User: The surface this binder covers on toluene tolerance protein Ttg2F, from Gammaproteobacteria, spans a helix, a strand and nearby loops. How does the 78-residue minibinder sit on it?

Target: MQTDHIEQRLSEHFPESDVAVSGDGSHFDVRVVSAAFAGLRAVKRQQLVYAAVNDWIRDGSLHAINIKAITPEEAQA

Starting binder: SLRREAANELKKVLKEAESGPVDDSIFEKLQNVKEKFKADKEALEILIITIRNFLMALEDSPEAAINAIKQGIKKLEQ

In silico complex, binder last:
Amino acid sequence: MQTDHIEQRLSEHFPESDVAVSGDGSHFDVRVVSAAFAGLRAVKRQQLVYAAVNDWIRDGSLHAINIKAITPEEAQA
Amino acid sequence: SLRREAANELKKVLKEAESGPVDDSIFEKLQNVKEKFKADKEALEILIITIRNFLMALEDSPEAAINAIKQGIKKLEQ
Repeated sequence: MQTDHIEQRLSEHFPESDVAVSGDGSHFDVRVVSAAFAGLRAVKRQQLVYAAVNDWIRDGSLHAINIKAITPEEAQA
Repeated sequence: SLRREAANELKKVLKEAESGPVDDSIFEKLQNVKEKFKADKEALEILIITIRNFLMALEDSPEAAINAIKQGIKKLEQ
């Protein structure tokens, strides 16, 4: 799994978002900035991001990702 | 071992999850365990996968999410 593929998938899934992905091929750190997270609790935000890559989780090509899911307002603070 | 210590910390979170709501507070406590043991790569990997499985299972039921924590504990103790 490559960081570019994760970034592209998340950008498509969260329109007008700011997505940054780093990692070494086995562990990835993912930051998604999107207005879609407004009013959502942390568990729901995590679930929304996992839903975008669920097929890769299920087929085993993606295992360990750390997710930071914030709003544009939270990113400016 | 650090894996055994991480398992013991997850057991504390499990007790809370079994006696109350399975919500953001439980998720936050799982994240805190992950941060505490992140220097041990084997424990960190198991904890990341445990949290992932917890989040995905919680969409099904609180009981499924609790089972995900139990499986993470078992993995850490292996």

Expert: The structures and binding outcomes here are all computed predictions, with nothing measured at the bench. Binder helix 2 places D24 and F27 against target R41, A42, V43 and Q46, around the start of the target helix, while binder K34 hydrogen-bonds to target N66 on the strand. From binder helix 3, I48 rests on target A64, and R52, L55, M56 and E59 line the target helix from V43 to I57.

User: Call the best binder at each point the parent. What is the expected binding outcome of binder D24A relative to it?

Expert: Likely much impaired, so the start remains the parent. Binder D24 lies against target R41 and hydrogen-bonds to the backbone of V43. Alanine cannot make that side-chain bond, which may remove an anchor, but the variant has no reliably predicted placement to inspect.

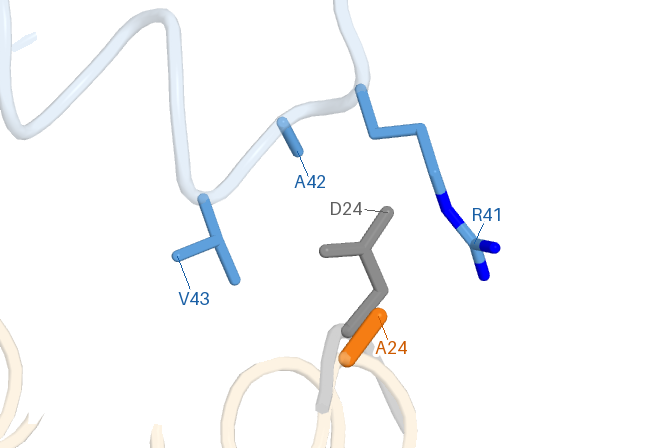
Binder D24A beside target R41, A42 and V43, with the old side chain gray, the new one orange and target residues blue. In every panel, a dashed line is a polar contact in that particular model; a bond that most other predictions lack is treated as absent in the text.

User: If we introduce I48L, should we expect the binder to improve?

Expert: Yes, a large improvement is expected, and this design becomes the parent. Isoleucine touches only target A64, whereas leucine also reaches H27 and N66. Leucine branches farther from the backbone, which probably spreads the same hydrophobic bulk more effectively over the strand.

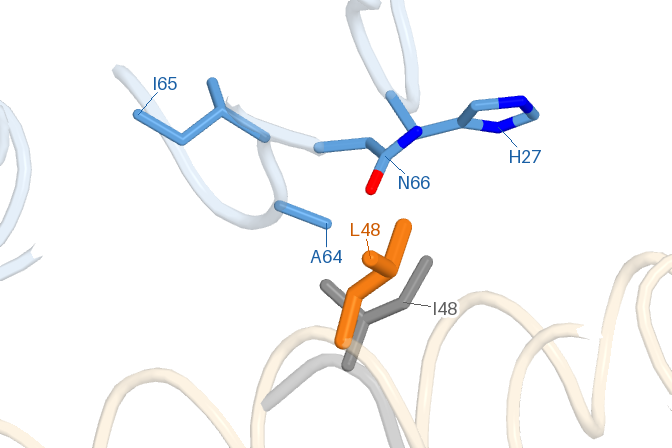
Binder I48L with target H27, A64, I65 and N66.

User: Would swapping the parent for the R52F design improve binding?

Expert: No, a major setback is predicted. Both side chains lie against target Y50 and I57, but only arginine hydrogen-bonds to the backbone of target H63. That polar link seems important, and new contacts elsewhere, such as binder M56 on target Q47, do not compensate.

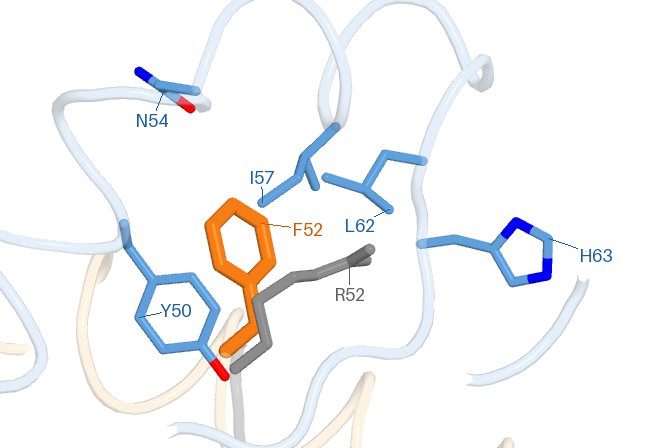
Binder R52F with target Y50, I57 and H63.

User: Any binding penalty or bonus from L44D?

Expert: A predicted penalty. Leucine on binder helix 3 leans on target H27, which aspartate hardly reaches. A short, charged side chain is probably poor cover for that ring. Farther away, binder D24 also loses its salt bridge to target R41.

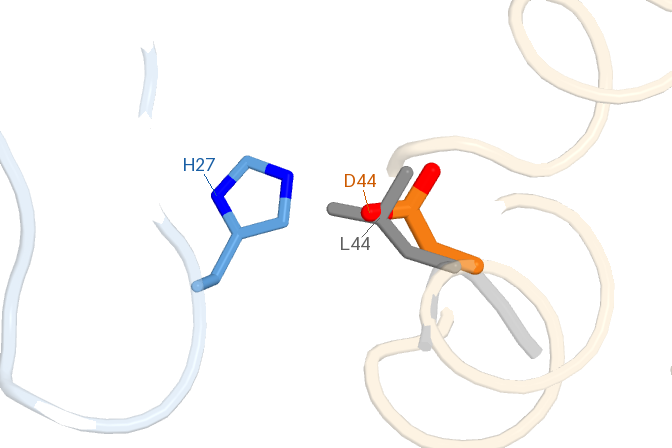
Binder L44D with target H27.

User: How is L55F expected to compare with the parent?

Expert: Binding is likely much weaker. Binder L55 sits among target V43, Q46 and Y50, with its backbone hydrogen-bonded to Q47. Phenylalanine keeps all of this and adds packing against Q47, but binder D24 loses its packing against target V43. The ring may be too bulky to let the neighboring helix settle.

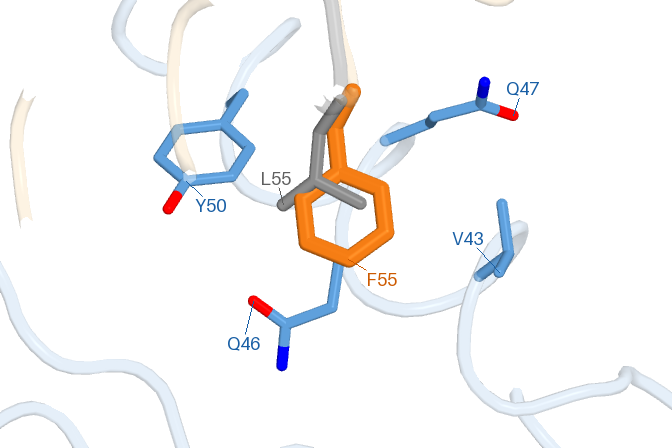
Binder L55F with target V43, Q46, Q47 and Y50.

User: Should we expect an improvement if we introduce L55V+E59L?

Expert: Yes, improvement is expected, and both replacements carry forward. Valine gives up target V43 but nestles against Q46, Q47 and Y50, keeping the backbone bond. Leucine at binder 59 meets target Q47, as glutamate does. Binder M56 now reaches target Y50, and binder D24 bonds to the backbone of target A42. A smaller residue at 55 may allow closer seating, though either replacement could be responsible.

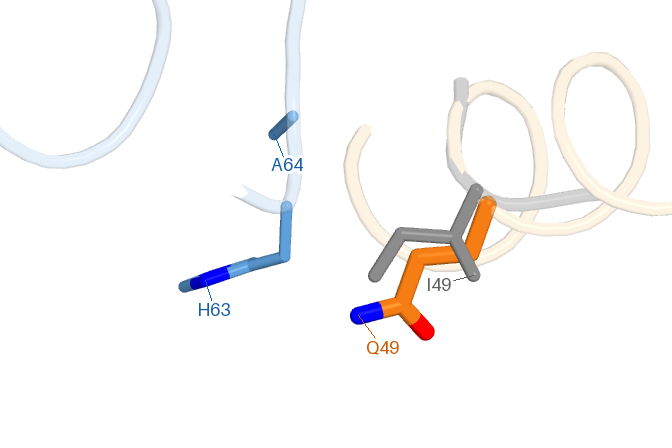
Binder I49Q with target H63 and A64.

User: That comparison comes seventh in the series. Just before it, on the parent carrying only I48L, would swapping in I49Q improve binding?

Expert: No, a setback is predicted. Binder I49 rests against target H63, while glutamine only grazes it, and binder E45 picks up a contact there. Nonpolar cover for this histidine seems preferable. I49 therefore stays, and the L55V+E59L design that follows is the next parent.

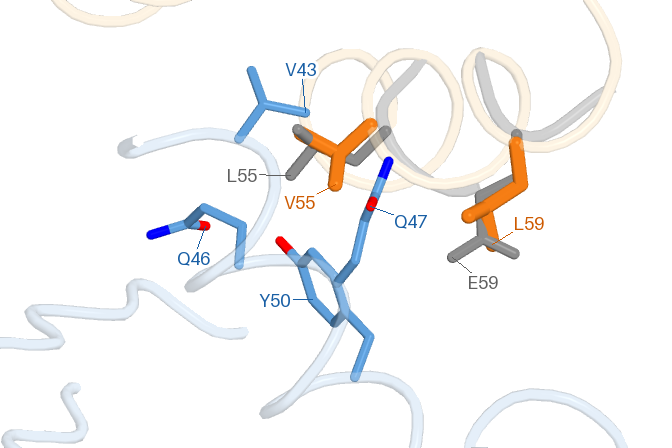
Binder L55V+E59L with target V43, Q46, Q47 and Y50.

User: Any binding penalty or bonus from E45H+L48W?

Expert: A heavy predicted penalty. Binder E45 touches target H27 and H63 and hydrogen-bonds to H63; histidine bonds to H27 instead. Tryptophan keeps leucine's contacts with target A64, I65 and N66 and adds H27, while binder L58 leaves target V43. The large ring may shift the helix, but the two effects cannot be separated.

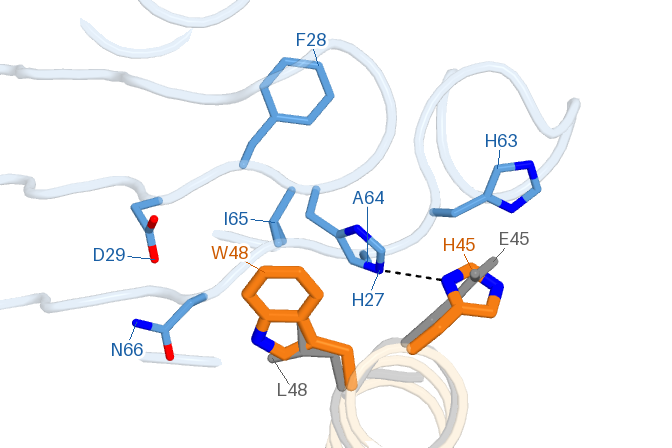
Binder E45H+L48W with target H27, H63, A64, I65 and N66.

User: What is the expected outcome of F27I against the parent?

Expert: Binding is likely severely impaired. Binder F27 spans target A42, V43 and Q46, whereas isoleucine reaches only V43. Hydrophobicity alone appears insufficient here, and the breadth of the ring probably matters.

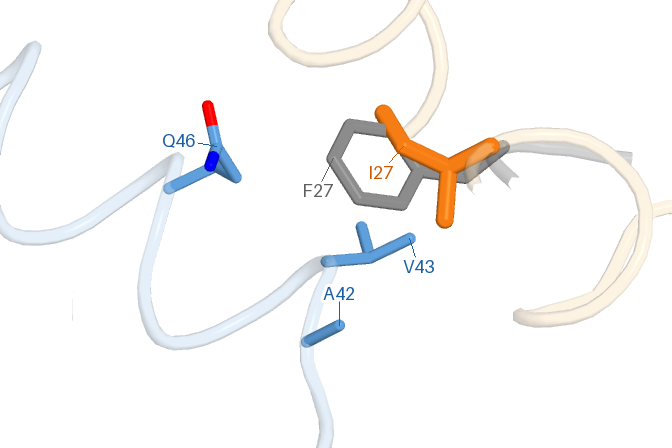
Binder F27I with target A42, V43 and Q46.

User: If we introduce F27S+V55K, should the binder improve?

Expert: No, expect a steep decline. Serine removes the ring covering target A42, V43 and Q46, and lysine puts a long, charged chain where valine meets target Q46, Q47 and Y50. Both plausibly disrupt nonpolar packing, but the modelled arrangement is too uncertain to show new contacts.

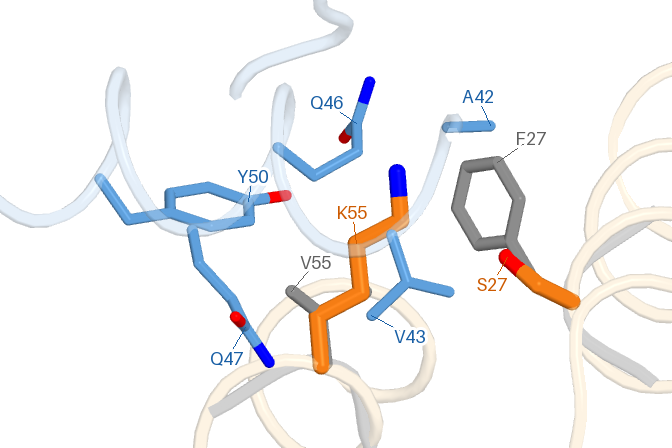
Binder F27S+V55K laid onto the parent's pose, with target A42, V43, Q46, Q47 and Y50.

User: Would trading the parent for D24E+R52K improve binding?

Expert: No, the prediction is a setback, although both charges are preserved. Glutamate keeps aspartate's contact with target R41 and its backbone bond to A42, adding packing on A42 and V43 and a bond to the V43 backbone. Lysine stays against target Y50 and I57 but lacks arginine's bond to the H63 backbone. That loss echoes R52F and may be the cause, though neither replacement appears alone.

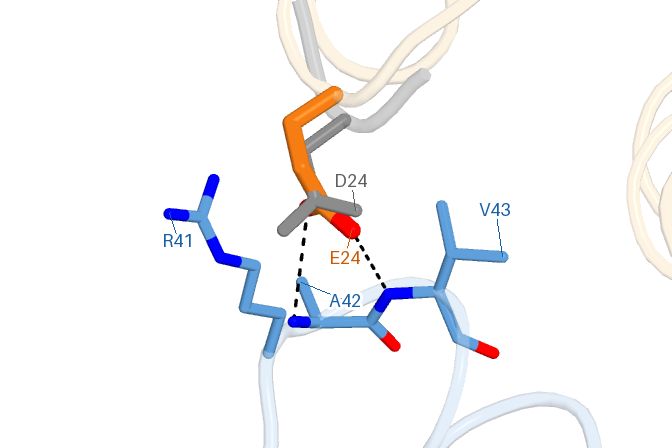
Binder D24E with target R41, A42 and V43.

User: Any binding penalty or bonus from E45I?

Expert: A predicted bonus, making this design the parent. Isoleucine gives up glutamate's contacts with target H27 and H63 and only skims S26 and A64. The benefit may come through its binder neighbors: K41 gains a hydrogen bond to target S26, L48 regains target H27, and I49 reaches target A64.

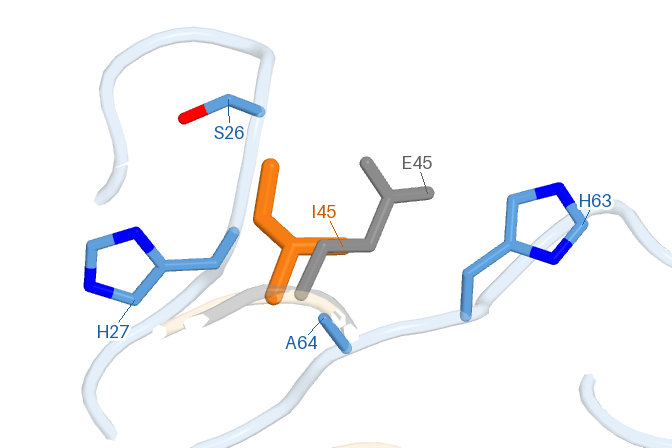
Binder E45I with target S26, H27, H63 and A64.

User: How is K34Y expected to bind relative to the parent?

Expert: Likely comparably, so K34 stays. Lysine's hydrogen bond to target N66 gives way to tyrosine packing against it, and binder Q31 supplies a new bond to N66. The exchange may roughly balance out.

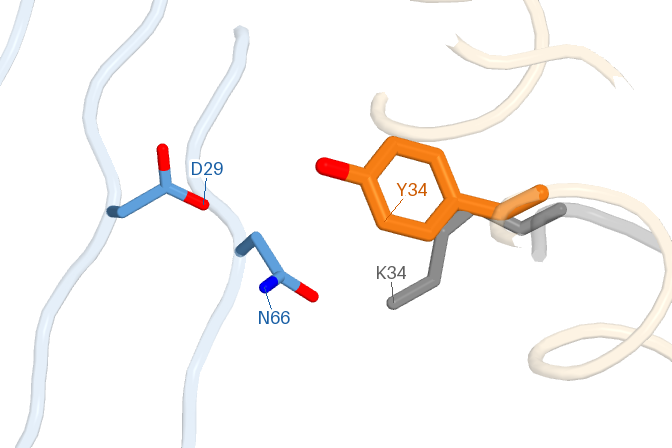
Binder K34Y with target D29 and N66.

User: If we introduce F27I now that the parent carries I45, should we expect improvement?

Expert: No, expect a sharp decline again. Isoleucine keeps target V43 but loses A42 and Q46. Binder D24 also loses its bond to the target A42 backbone and its packing on V43, suggesting that the ring helps position it.

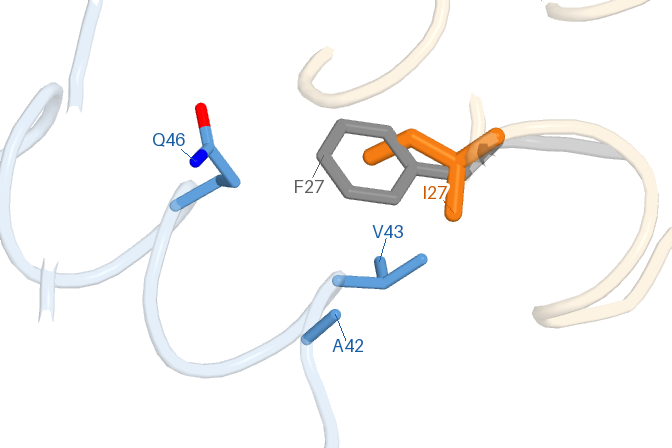
Binder F27I with target A42, V43 and Q46.

User: Would swapping the parent for K41N improve binding?

Expert: No, it is predicted to be a lateral move, and the parent stands. Binder K41 forms a salt bridge with the target's own D24 and hydrogen-bonds to target S26 and H27. Asparagine merely brushes the latter two. Such polar links may gain little over contact with water.

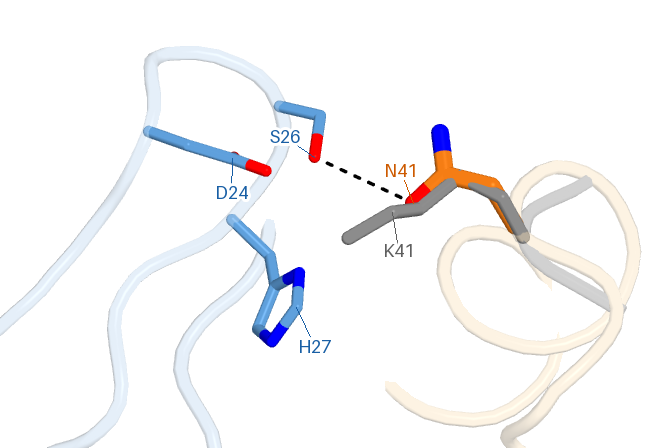
Binder K41N with target D24, S26 and H27.

User: Any binding penalty or bonus from L48H?

Expert: A large predicted penalty. Leucine covers target H27, A64, I65 and N66, while histidine keeps only A64 and N66. Binder K41 also loses its links to target D24 and S26. A flat, polar ring probably fits this patch less well than leucine's branched hydrocarbon.

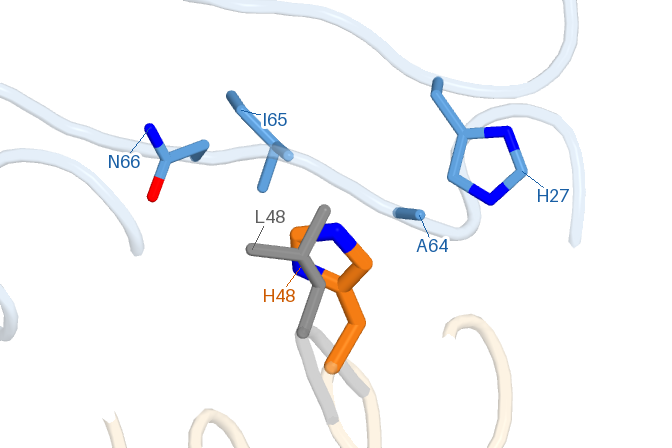
Binder L48H with target H27, A64, I65 and N66.

User: What is the expected outcome of L44Y+L48Y relative to the parent?

Expert: Binding is likely greatly impaired. Binder position 44 stays marginal, grazing target N66 instead of H27. Tyrosine at binder 48 keeps target A64 and I65, adds H63 and bonds to the H63 and I65 backbones, but leaves H27 and N66. Poor fit of a ring at 48 would agree with the other designs, though L44Y may contribute.

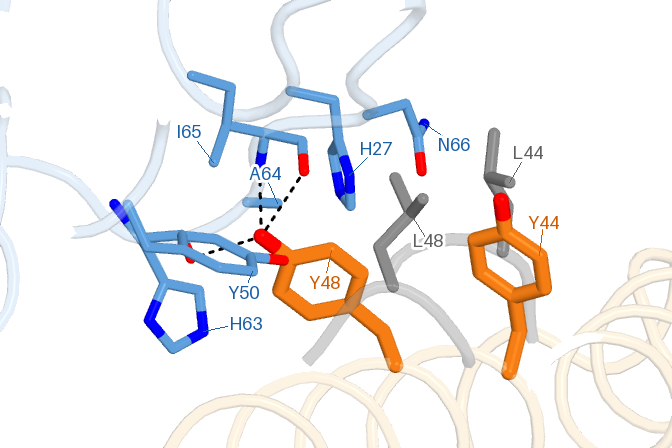
Binder L44Y+L48Y with target H27, H63, A64, I65 and N66.

User: Which design comes out best overall?

Expert: The one carrying E45I+I48L+L55V+E59L. It is predicted to bind far better than the start, and its interface is modelled with confidence.

Final binder: SLRREAANELKKVLKEAESGPVDDSIFEKLQNVKEKFKADKEALIILLITIRNFVMALLDSPEAAINAIKQGIKKLEQ

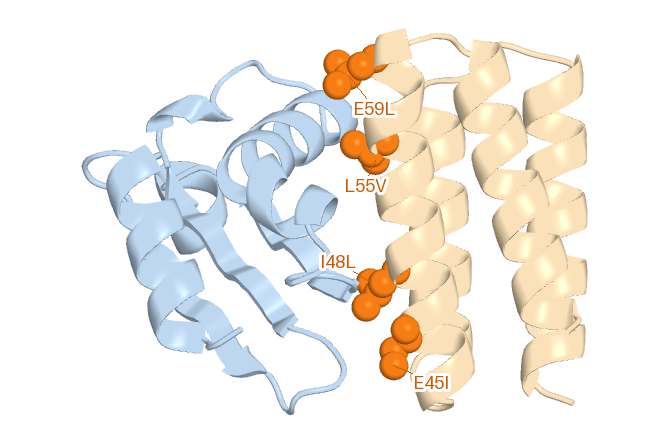
The whole final complex, with the target pale blue, the binder pale orange and side chains that differ from the start as orange spheres.

User: What does this target want from a binder?

Expert: At the start of the target helix, the predictions favor aspartate at binder 24 to bond with the backbone and phenylalanine at 27 to cover target A42, V43 and Q46. Farther along, they favor arginine at binder 52, which both lies against target Y50 and I57 and bonds to the H63 backbone. Compact valine at binder 55 and leucine at 59 are favored as a pair around target Q47.

Over the strand and adjacent loops, the preference is for leucine at binder 48, supported by nonpolar L44, I45 and I49. Binder positions 34 and 41 tolerate the replacements tried.

The predictions argue against rings at binder 48 or 55, smaller side chains at 24 or 27, polar replacements at 44 or 49, and a residue at 52 that keeps the packing but gives up the hydrogen bond to the target backbone.